Mutating a minibinder against a Corynebacterium protein

The target was a pyridoxamine 5'-phosphate oxidase N-terminal domain-containing protein from Corynebacterium.

Target sequence: MATLTDPMKEMISQQLPFLATVTDAKTLRPNLGPKRSLRVWDDHTLVYNENTGRQHYENLREGSLAAVAVVDWAELDGYRFIGPAEIHRTGPVWDACLAYAEAHGYAPPKAGVLIHVQQIYTLMIGAHAGELIDSDDPDYRV

Starting minibinder sequence: DDFDDDEDGDFTPDQYVLLAYYALKPFLEKKGNKKLAEAVIKLLEEKFPDNPVAQAVIKEIREEVENS

Structure prediction before any mutation:
């Protein structure tokens, strides 16, 4: 379980997050795109509104990790967050995602999705680009 | 059905390609993921034909798969 630092949270709030998911091992179909609703849920968790219930949703339901990239193009700085997803169609997370959509004038979602951050990588100018910031992913430790 | 993925108009083609690469890199680095690499390359060629940044990313993906 990785911890979101204040600079990470700031960048997530200021930049348009980009989500990648992949189908299971048999089809290996990537799905890609921005998720303007993606935001911090807590110090270890991101949340986004799944508006279509289509390829990202199917990939996540089948067990894909969620990979989220945010980049500050002016500073050439950024982060990549990786973790398993948790899909909510009722309950407090779902309710929060409905309220978020209403508050921003967005269409109602098909689901609310938590992303439990396991790994964080930095995108920074120079020699540190792509370095792992937090390697406490339980999926990689026996 | 709604098309969340159709919001890519908020990014330039170059930005989309770089973000796609950055976000997909963990999936591409796993051994045996040559089929995924081919699918990603196909997606980038179809979505961004003749884009020099896409061609550079495609070259990088091919190199990483061959070295893994």
């Amino acid at each position: 379980m990785a911890t979101l630092t204040d600079p990470m949270k700031e960048m997530i709030s200021q930049q348009l997050p980009f989500l990648a998911t992949v189908t299971d091992a048999k089809t290996l179909r990537p799905n890609l795109g921005p998720k303007r609703s993606l935001r911090v849920w807590d110090d270890h968790t991101l949340v986004y509104n799944e508006n279509t219930g289509r390829q990202h949703y199917e990939n996540l339901r089948e067990g894909s990790l969620a990979a989220v990239a945010v980049v500050d193009w002016a500073e050439l700085d950024g982060y990549r967050f990786i973790g398993p997803a948790e899909i909510h169609r009722t309950g407090p997370v779902w309710d929060a995602c409905l309220a978020y959509a209403e508050a921003h004038g967005y269409a109602p979602p098909k689901a609310g999705v938590l992303i439990h951050v396991q790994q964080i990588y930095t995108l920074m100018i120079g020699a540190h680009a792509g370095e792992l910031i937090d390697s406490d992913d339980p999926d990689y430790r026996v | 059905d709604d098309f969340d993925d159709d919001e890519d108009g908020d990014f330039t083609p170059d930005q989309y390609v770089l973000l796609a690469y950055y976000a997909l890199k963990p999936f591409l680095e796993k051994k045996g993921n040559k089929k995924l690499a081919e699918a990603v390359i196909k997606l980038l060629e179809e979505k961004f034909p003749d884009n020099p940044v896409a061609q550079a990313v495609i070259k990088e993906i091919r190199e990483e798969v061959e070295n893994s």

No binding measurements were involved; every structure and outcome here was predicted.

1. In the starting binder, the first parent sequence, leucine 24 was mutated to histidine. This helix 1 leucine had rested against target Ala20, Pro30 and Leu32. Predicted affinity after the mutation: greatly reduced. The variant could not be placed reliably on the target and was dropped. A polar imidazole probably suited this nonpolar patch poorly.

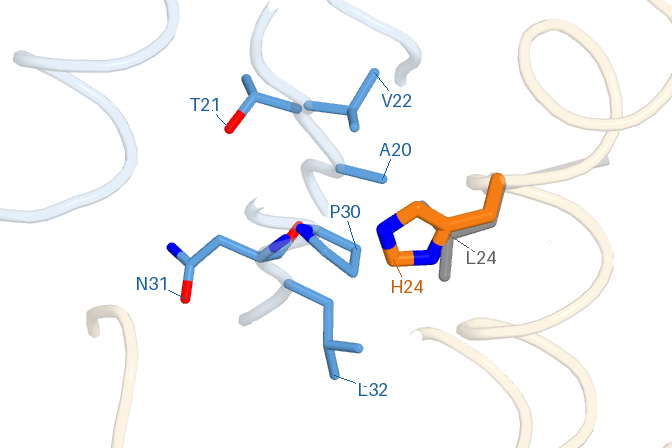
Binder leucine 24 (gray) to histidine (orange), with target residues including Ala20, Pro30 and Leu32 in blue. Each close-up shows one of several predicted models, with close polar atoms joined by dashes; only those that persist from model to model count as bonds in the text.

2. Binder aspartate 5 was mutated to phenylalanine and leucine 19 to alanine. Asp5, in the N-terminal loop, had grazed target Pro34, while Leu19, in helix 1, had packed against target Phe18, Val71 and Trp73. For predicted binding, the pair was very harmful and was rejected. No dependable pose emerged. Alanine may have left a gap in the hydrophobic cluster, although neither mutation was tested alone.

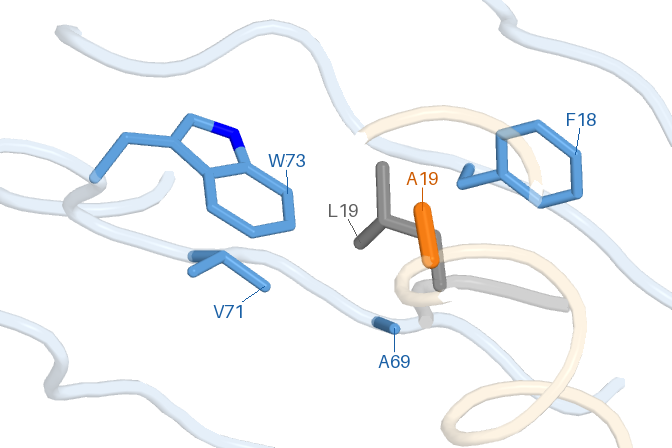
Binder leucine 19 to alanine, beside target Phe18, Ala69, Val71 and Trp73.

3. Phenylalanine 11, a binder loop residue contacting target Leu16, Phe18 and Pro34, was mutated to valine. With valine present, modelled binding appeared essentially unaffected, and the parent sequence stayed. Val11 reached only target Leu16, and binder Lys35 gained a hydrogen bond to the backbone of target Lys26. The ring's additional contacts seemed dispensable.

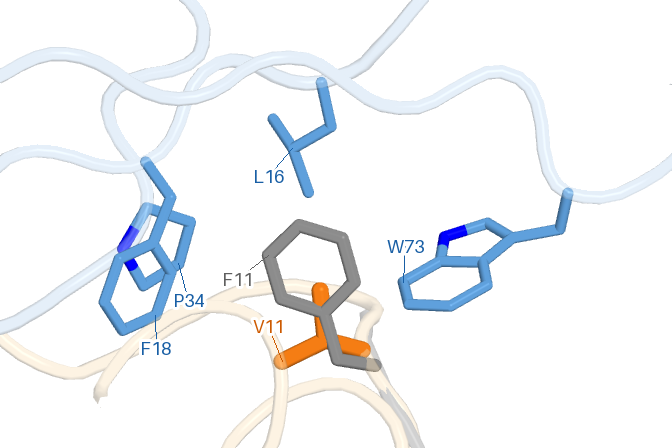
Binder phenylalanine 11 to valine, near target Leu16, Phe18 and Pro34.

4. Phenylalanine 27 in binder helix 1 was mutated to tyrosine. Its ring had lain against target Val22, Leu65 and Ala67. Relative to the parent sequence, the mutation was predicted to be detrimental to binding and was discarded. Tyr27 kept that packing and hydrogen-bonded to the backbone of target Leu65, while binder Lys35 again bonded to the backbone of target Lys26. Stripping water from the hydroxyl may have cost more than the new bonds repaid.

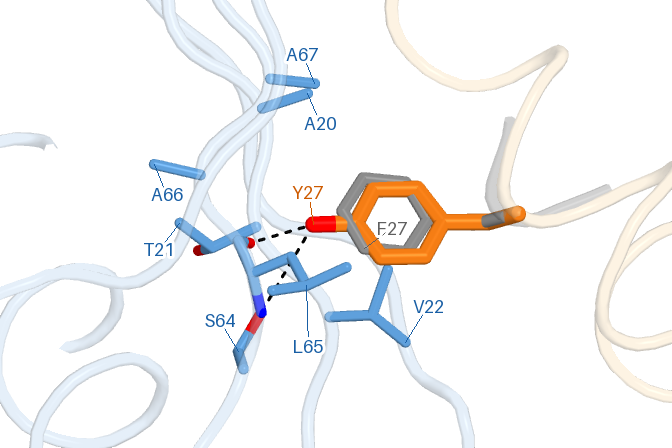
Binder phenylalanine 27 to tyrosine, with target Val22, Leu65 and Ala67.

5. Aspartate 2 in the binder loop, which had brushed target Thr52, was mutated to isoleucine. Computed annotation: affinity-enhancing. Ile2 made no persistent target contact, so the contacts did not explain the gain, though removing a charge from the very acidic loop may have changed how it lay. This variant became the parent sequence.

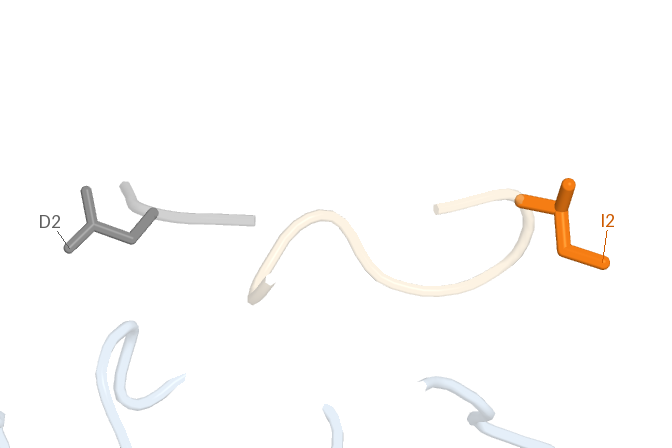
Binder aspartate 2 to isoleucine, with no target residue near enough to draw.

6. Binder aspartate 10, a loop residue in marginal contact with target Leu16, was mutated to leucine. Predicted affinity after this mutation: reduced. Leu10 packed against target Leu16, and binder Leu43 reached target Leu32. The added packing did not account for the decline; perhaps this position suited a charged, water-compatible side chain. Asp10 was retained.

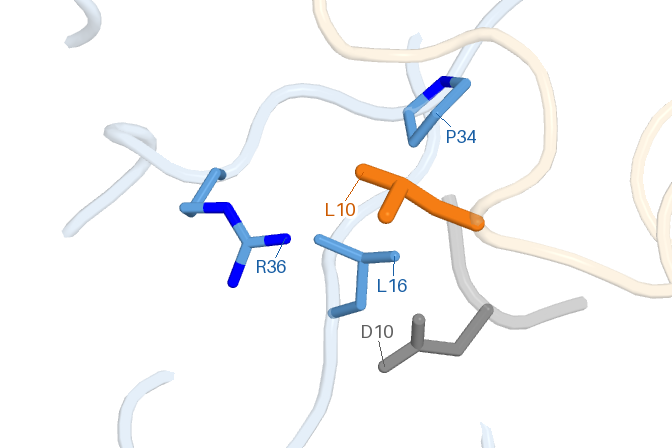
Binder aspartate 10 to leucine, near target Leu16, Pro34 and Arg36.

7. Binder leucine 24, seated against target Ala20, Pro30 and Leu32, was mutated to alanine. For modelled binding, this was severely harmful. Ala24 only skimmed target Ala20 and Leu32, although binder Ile2, Leu19 and Phe27 picked up contacts with target Asn31, Ala69 and Thr21, respectively. Together with the histidine variant, this suggested that the site needed both bulk and nonpolar character. Leu24 stayed.

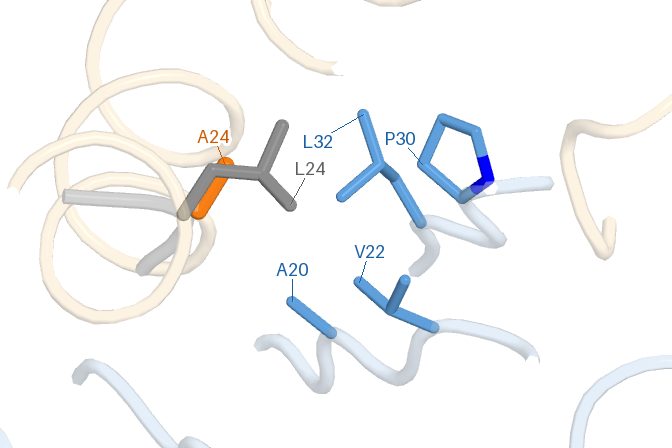
Binder leucine 24 to alanine, with target Ala20, Val22, Pro30 and Leu32.

8. In binder helix 1, glutamine 15 was mutated to leucine and tyrosine 16 to tryptophan. They had leaned on target Trp73 and Phe18, respectively. With both mutations present, predicted binding appeared sharply diminished, and neither was kept. The binder's placement became uncertain. Lost polar groups or crowding by the larger indole could have been responsible, but the two mutations were not separated.

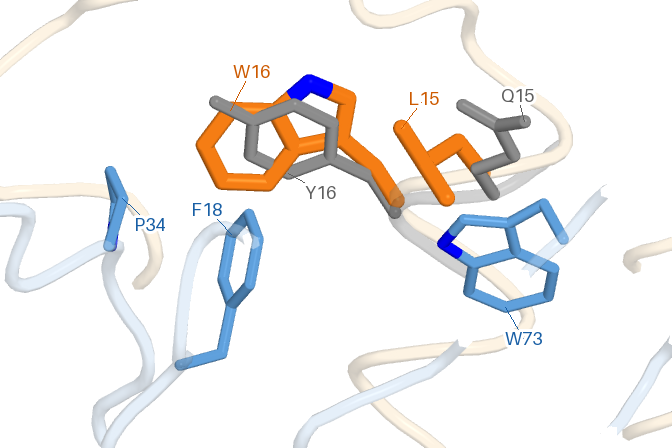
Binder glutamine 15 to leucine and tyrosine 16 to tryptophan, near target Phe18, Pro34 and Trp73.

9. Binder aspartate 6 was mutated to arginine and alanine 39 to leucine. Asp6, in the loop, had lightly touched target Lys35; Ala39, in helix 2, had just reached target Leu28 and Pro30. Compared with the parent sequence, the pair was predicted to benefit binding. Arg6 grazed target Pro34, and Leu39 packed against target Pro30. That proline also gained binder Ile2 as a partner while losing binder Leu24 and Val40. Binder Asp5 formed a salt bridge with target Lys35, binder Phe27 reached target Thr21, and binder Ala20 left target Phe18. Leucine may have covered the proline better, or arginine may have eased repulsion within the acidic loop. Both were carried forward.

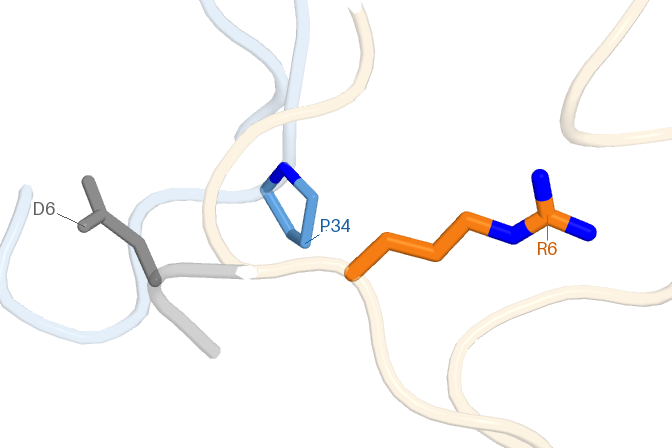
Binder aspartate 6 to arginine, beside target Pro34.

10. Binder phenylalanine 3 was mutated to isoleucine, leucine 19 to methionine and phenylalanine 27 to threonine. Phe3, in the loop, had contacted target Leu32; Leu19 had met target Phe18 and Trp73; and Phe27 had covered target Ala20, Thr21, Val22, Leu65 and Ala67. Predicted annotation: strongly affinity-reducing. The variant had no trustworthy pose and was set aside. Disturbing several hydrophobic anchors at once was the likely cause, with individual shares unknown.

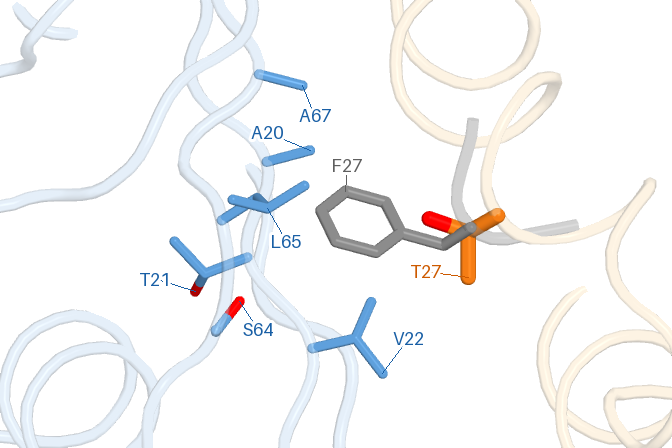
Binder phenylalanine 27 to threonine, overlaid on the earlier pose near target Val22, Leu65 and Ala67.

11. Binder phenylalanine 27, covering that same target patch, was mutated alone to aspartate. Computed affinity afterward: greatly reduced. No convincing complex was obtained, and Phe27 stayed. A short carboxylate could presumably neither replace the ring's packing nor find a countercharge on this largely nonpolar surface.

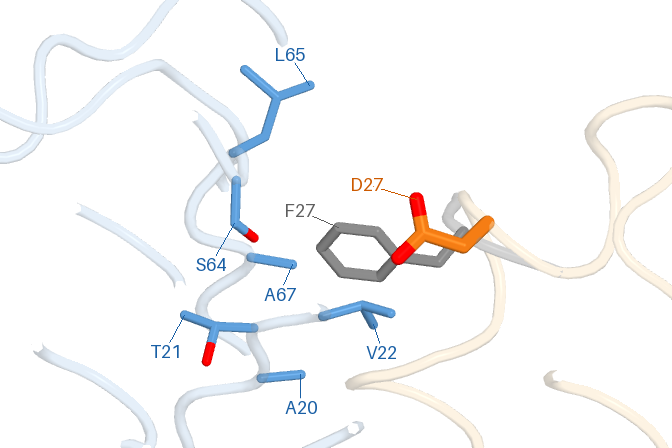
Binder phenylalanine 27 to aspartate, overlaid on the earlier pose near target Ala20, Val22 and Leu65.

12. Glutamate 7 in the binder loop, which had formed a salt bridge with target Arg36, was mutated to aspartate. For predicted binding, the mutation was harmful and was not adopted. Asp7 lost the salt bridge but packed against target Lys35 and Arg36 and hydrogen-bonded to the backbones of target Pro34 and Arg36. Binder Tyr22 also reached target Ala69. The shorter side chain may have drawn the loop inward at the expense of the charge pair.

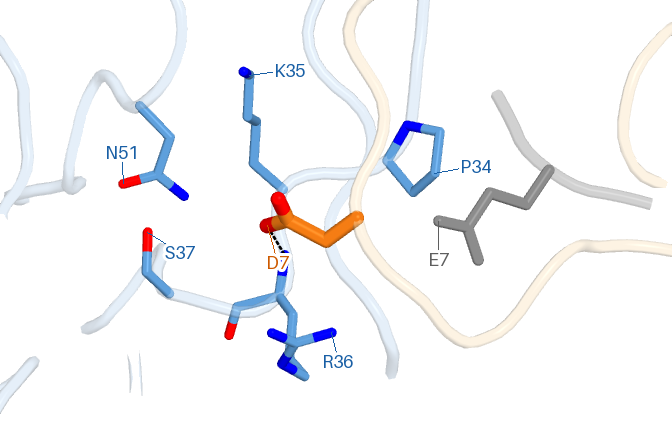
Binder glutamate 7 to aspartate, with target Pro34, Lys35 and Arg36.

13. Binder aspartate 10 was mutated to glycine, alanine 23 to aspartate and phenylalanine 27 to threonine. Asp10 had touched target Leu16 and formed a salt bridge with target Arg36; Ala23, in helix 1, had sat against target Phe18; and Phe27 had occupied the patch around target Val22. In their presence, modelled binding appeared greatly diminished, so the parent sequence stood. The bound arrangement was unresolved. A lost salt bridge, a charge against an aromatic face and a missing ring were all plausible contributors.

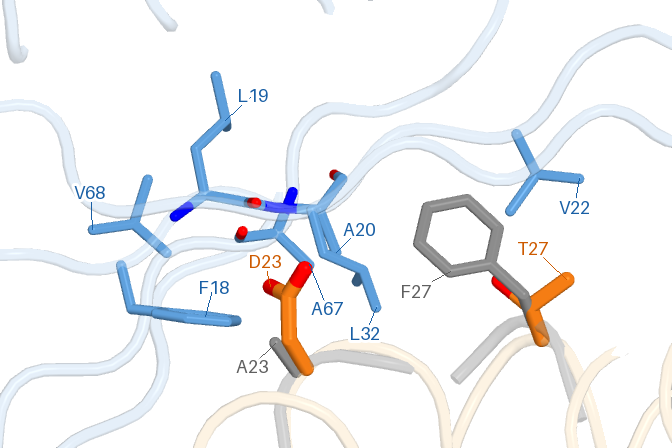
Binder alanine 23 to aspartate and phenylalanine 27 to threonine, near target Phe18, Ala20 and Val22.

14. Binder glutamine 15, lying against target Trp73, was mutated to tryptophan. Relative to the parent sequence, this was expected to be highly detrimental to binding. No reliable pose remained to inspect. Both hydrophobic replacements tried here had fared badly, hinting that a slim, polar side chain mattered, although leucine had not been tested alone. Gln15 was kept.

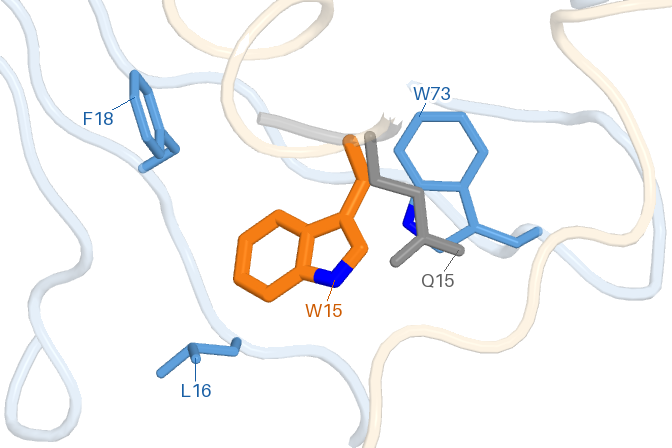
Binder glutamine 15 to tryptophan, near target Leu16, Phe18 and Trp73.

15. In the binder loop, aspartate 1 was mutated to serine, aspartate 8 to alanine and phenylalanine 11 to methionine. Asp1 had skimmed target Asn31, Asp8 had lacked a lasting partner, and Phe11 had rested on target Leu16. Computed annotation for the set: affinity-enhancing. Ser1 brushed target Gln55, Ala8 grazed target Leu16 and Pro34, and Met11 maintained the packing with Leu16. Binder Glu7 gained packing with target Pro34 and a hydrogen bond to the backbone of target Arg36, and binder Tyr16 bonded to the backbone of target Leu32. Binder Asp5 lost its salt bridge, and binder Ala23 left target Phe18. Lower negative charge may have helped the loop settle, but no single mutation could be credited. The variant became the parent sequence.

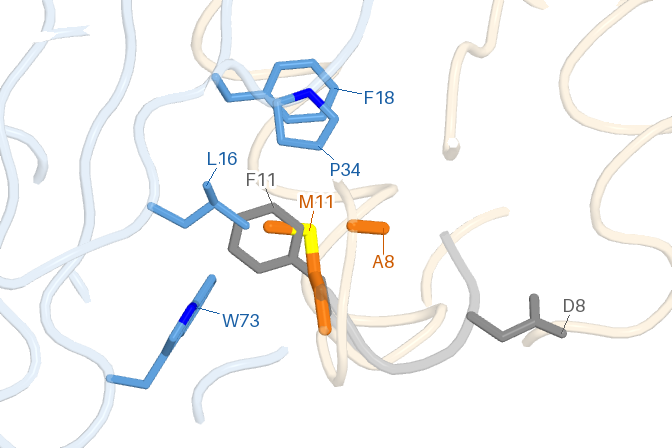
Binder aspartate 8 to alanine and phenylalanine 11 to methionine, near target Leu16, Phe18 and Pro34.

16. Binder tyrosine 22 was mutated to phenylalanine, lysine 25 to glutamine and glutamate 60 to arginine. In helix 1, Tyr22 had contacted target Val71, Leu123 and Ile125, its backbone hydrogen-bonding to target Arg80, and Lys25 had formed a salt bridge with target Asp134. Glu60, in helix 3, had touched target Leu132. Predicted affinity after these mutations: about unchanged. Phe22 preserved the tyrosine's contacts and added target Leu132, Gln25 traded the salt bridge for a hydrogen bond to target Arg80, and Arg60 made no stable contact. Gains and losses may have cancelled. None of the mutations was kept.

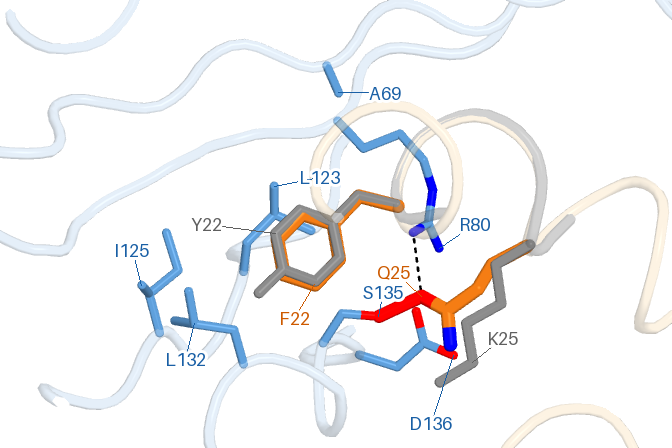
Binder tyrosine 22 to phenylalanine and lysine 25 to glutamine, near target Arg80, Leu123 and Leu132.

17. Binder glutamate 7 was mutated to aspartate and glutamate 64 to isoleucine. Glu7 had lain against target Pro34 and Arg36, hydrogen-bonding to the latter's backbone; Glu64, in helix 3, had no regular target partner. For modelled binding, the pair was largely inconsequential and was not adopted. Asp7 held those contacts and added a salt bridge with target Arg36, while Ile64 remained unengaged. Binder Arg6 approached the like-charged target Lys35, possibly offsetting the gain. Unlike in variant 12, aspartate cost no salt bridge, which may explain why it was tolerated.

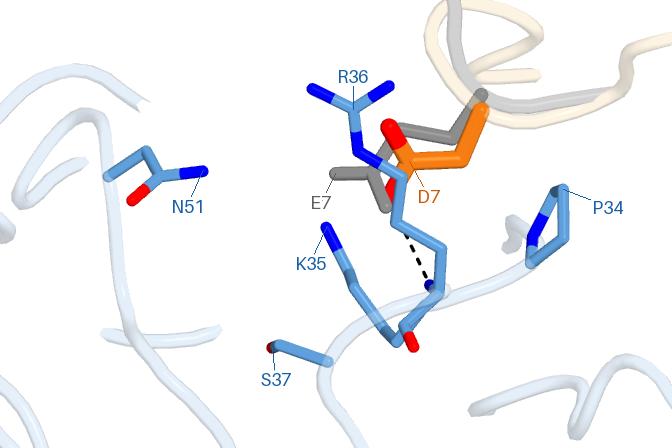
Binder glutamate 7 to aspartate, beside target Pro34, Lys35, Arg36 and Ser37.

The best design was variant 15, predicted to bind far better than the start. It carried the new residues Ser1, Ile2, Arg6, Ala8, Met11 and Leu39.

Final sequence: SIFDDREAGDMTPDQYVLLAYYALKPFLEKKGNKKLAELVIKLLEEKFPDNPVAQAVIKEIREEVENS

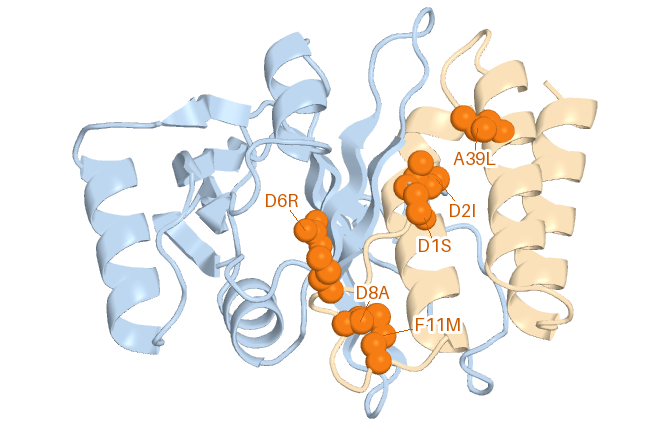
The final complex, with the target pale blue, the binder pale orange and side chains differing from the start as orange spheres.

The predictions favored a binder whose first helix laid nonpolar side chains across the target's strands: a full-sized aliphatic residue at position 24 beside target Leu32, and phenylalanine at 27 against target Val22, Leu65 and Ala67. They also favored glutamine at 15 beside target Trp73. Binder Tyr16 and Leu19 covered target Phe18, although their importance was tested only in combinations. Binder position 22 appeared to accept tyrosine or phenylalanine, and binder Leu36 and Leu39 extended the packing over target Pro30.

In the binder's N-terminal loop, every predicted gain involved removing aspartate, and position 11 tolerated nonaromatic hydrophobic residues. Yet the predictions favored keeping Asp10, and the best design retained acidic residues at 4 and 7, facing target Lys35 and Arg36. The changes to avoid were small or polar residues at 24, polar or charged groups at 27, tryptophan at 15 and leucine at 10.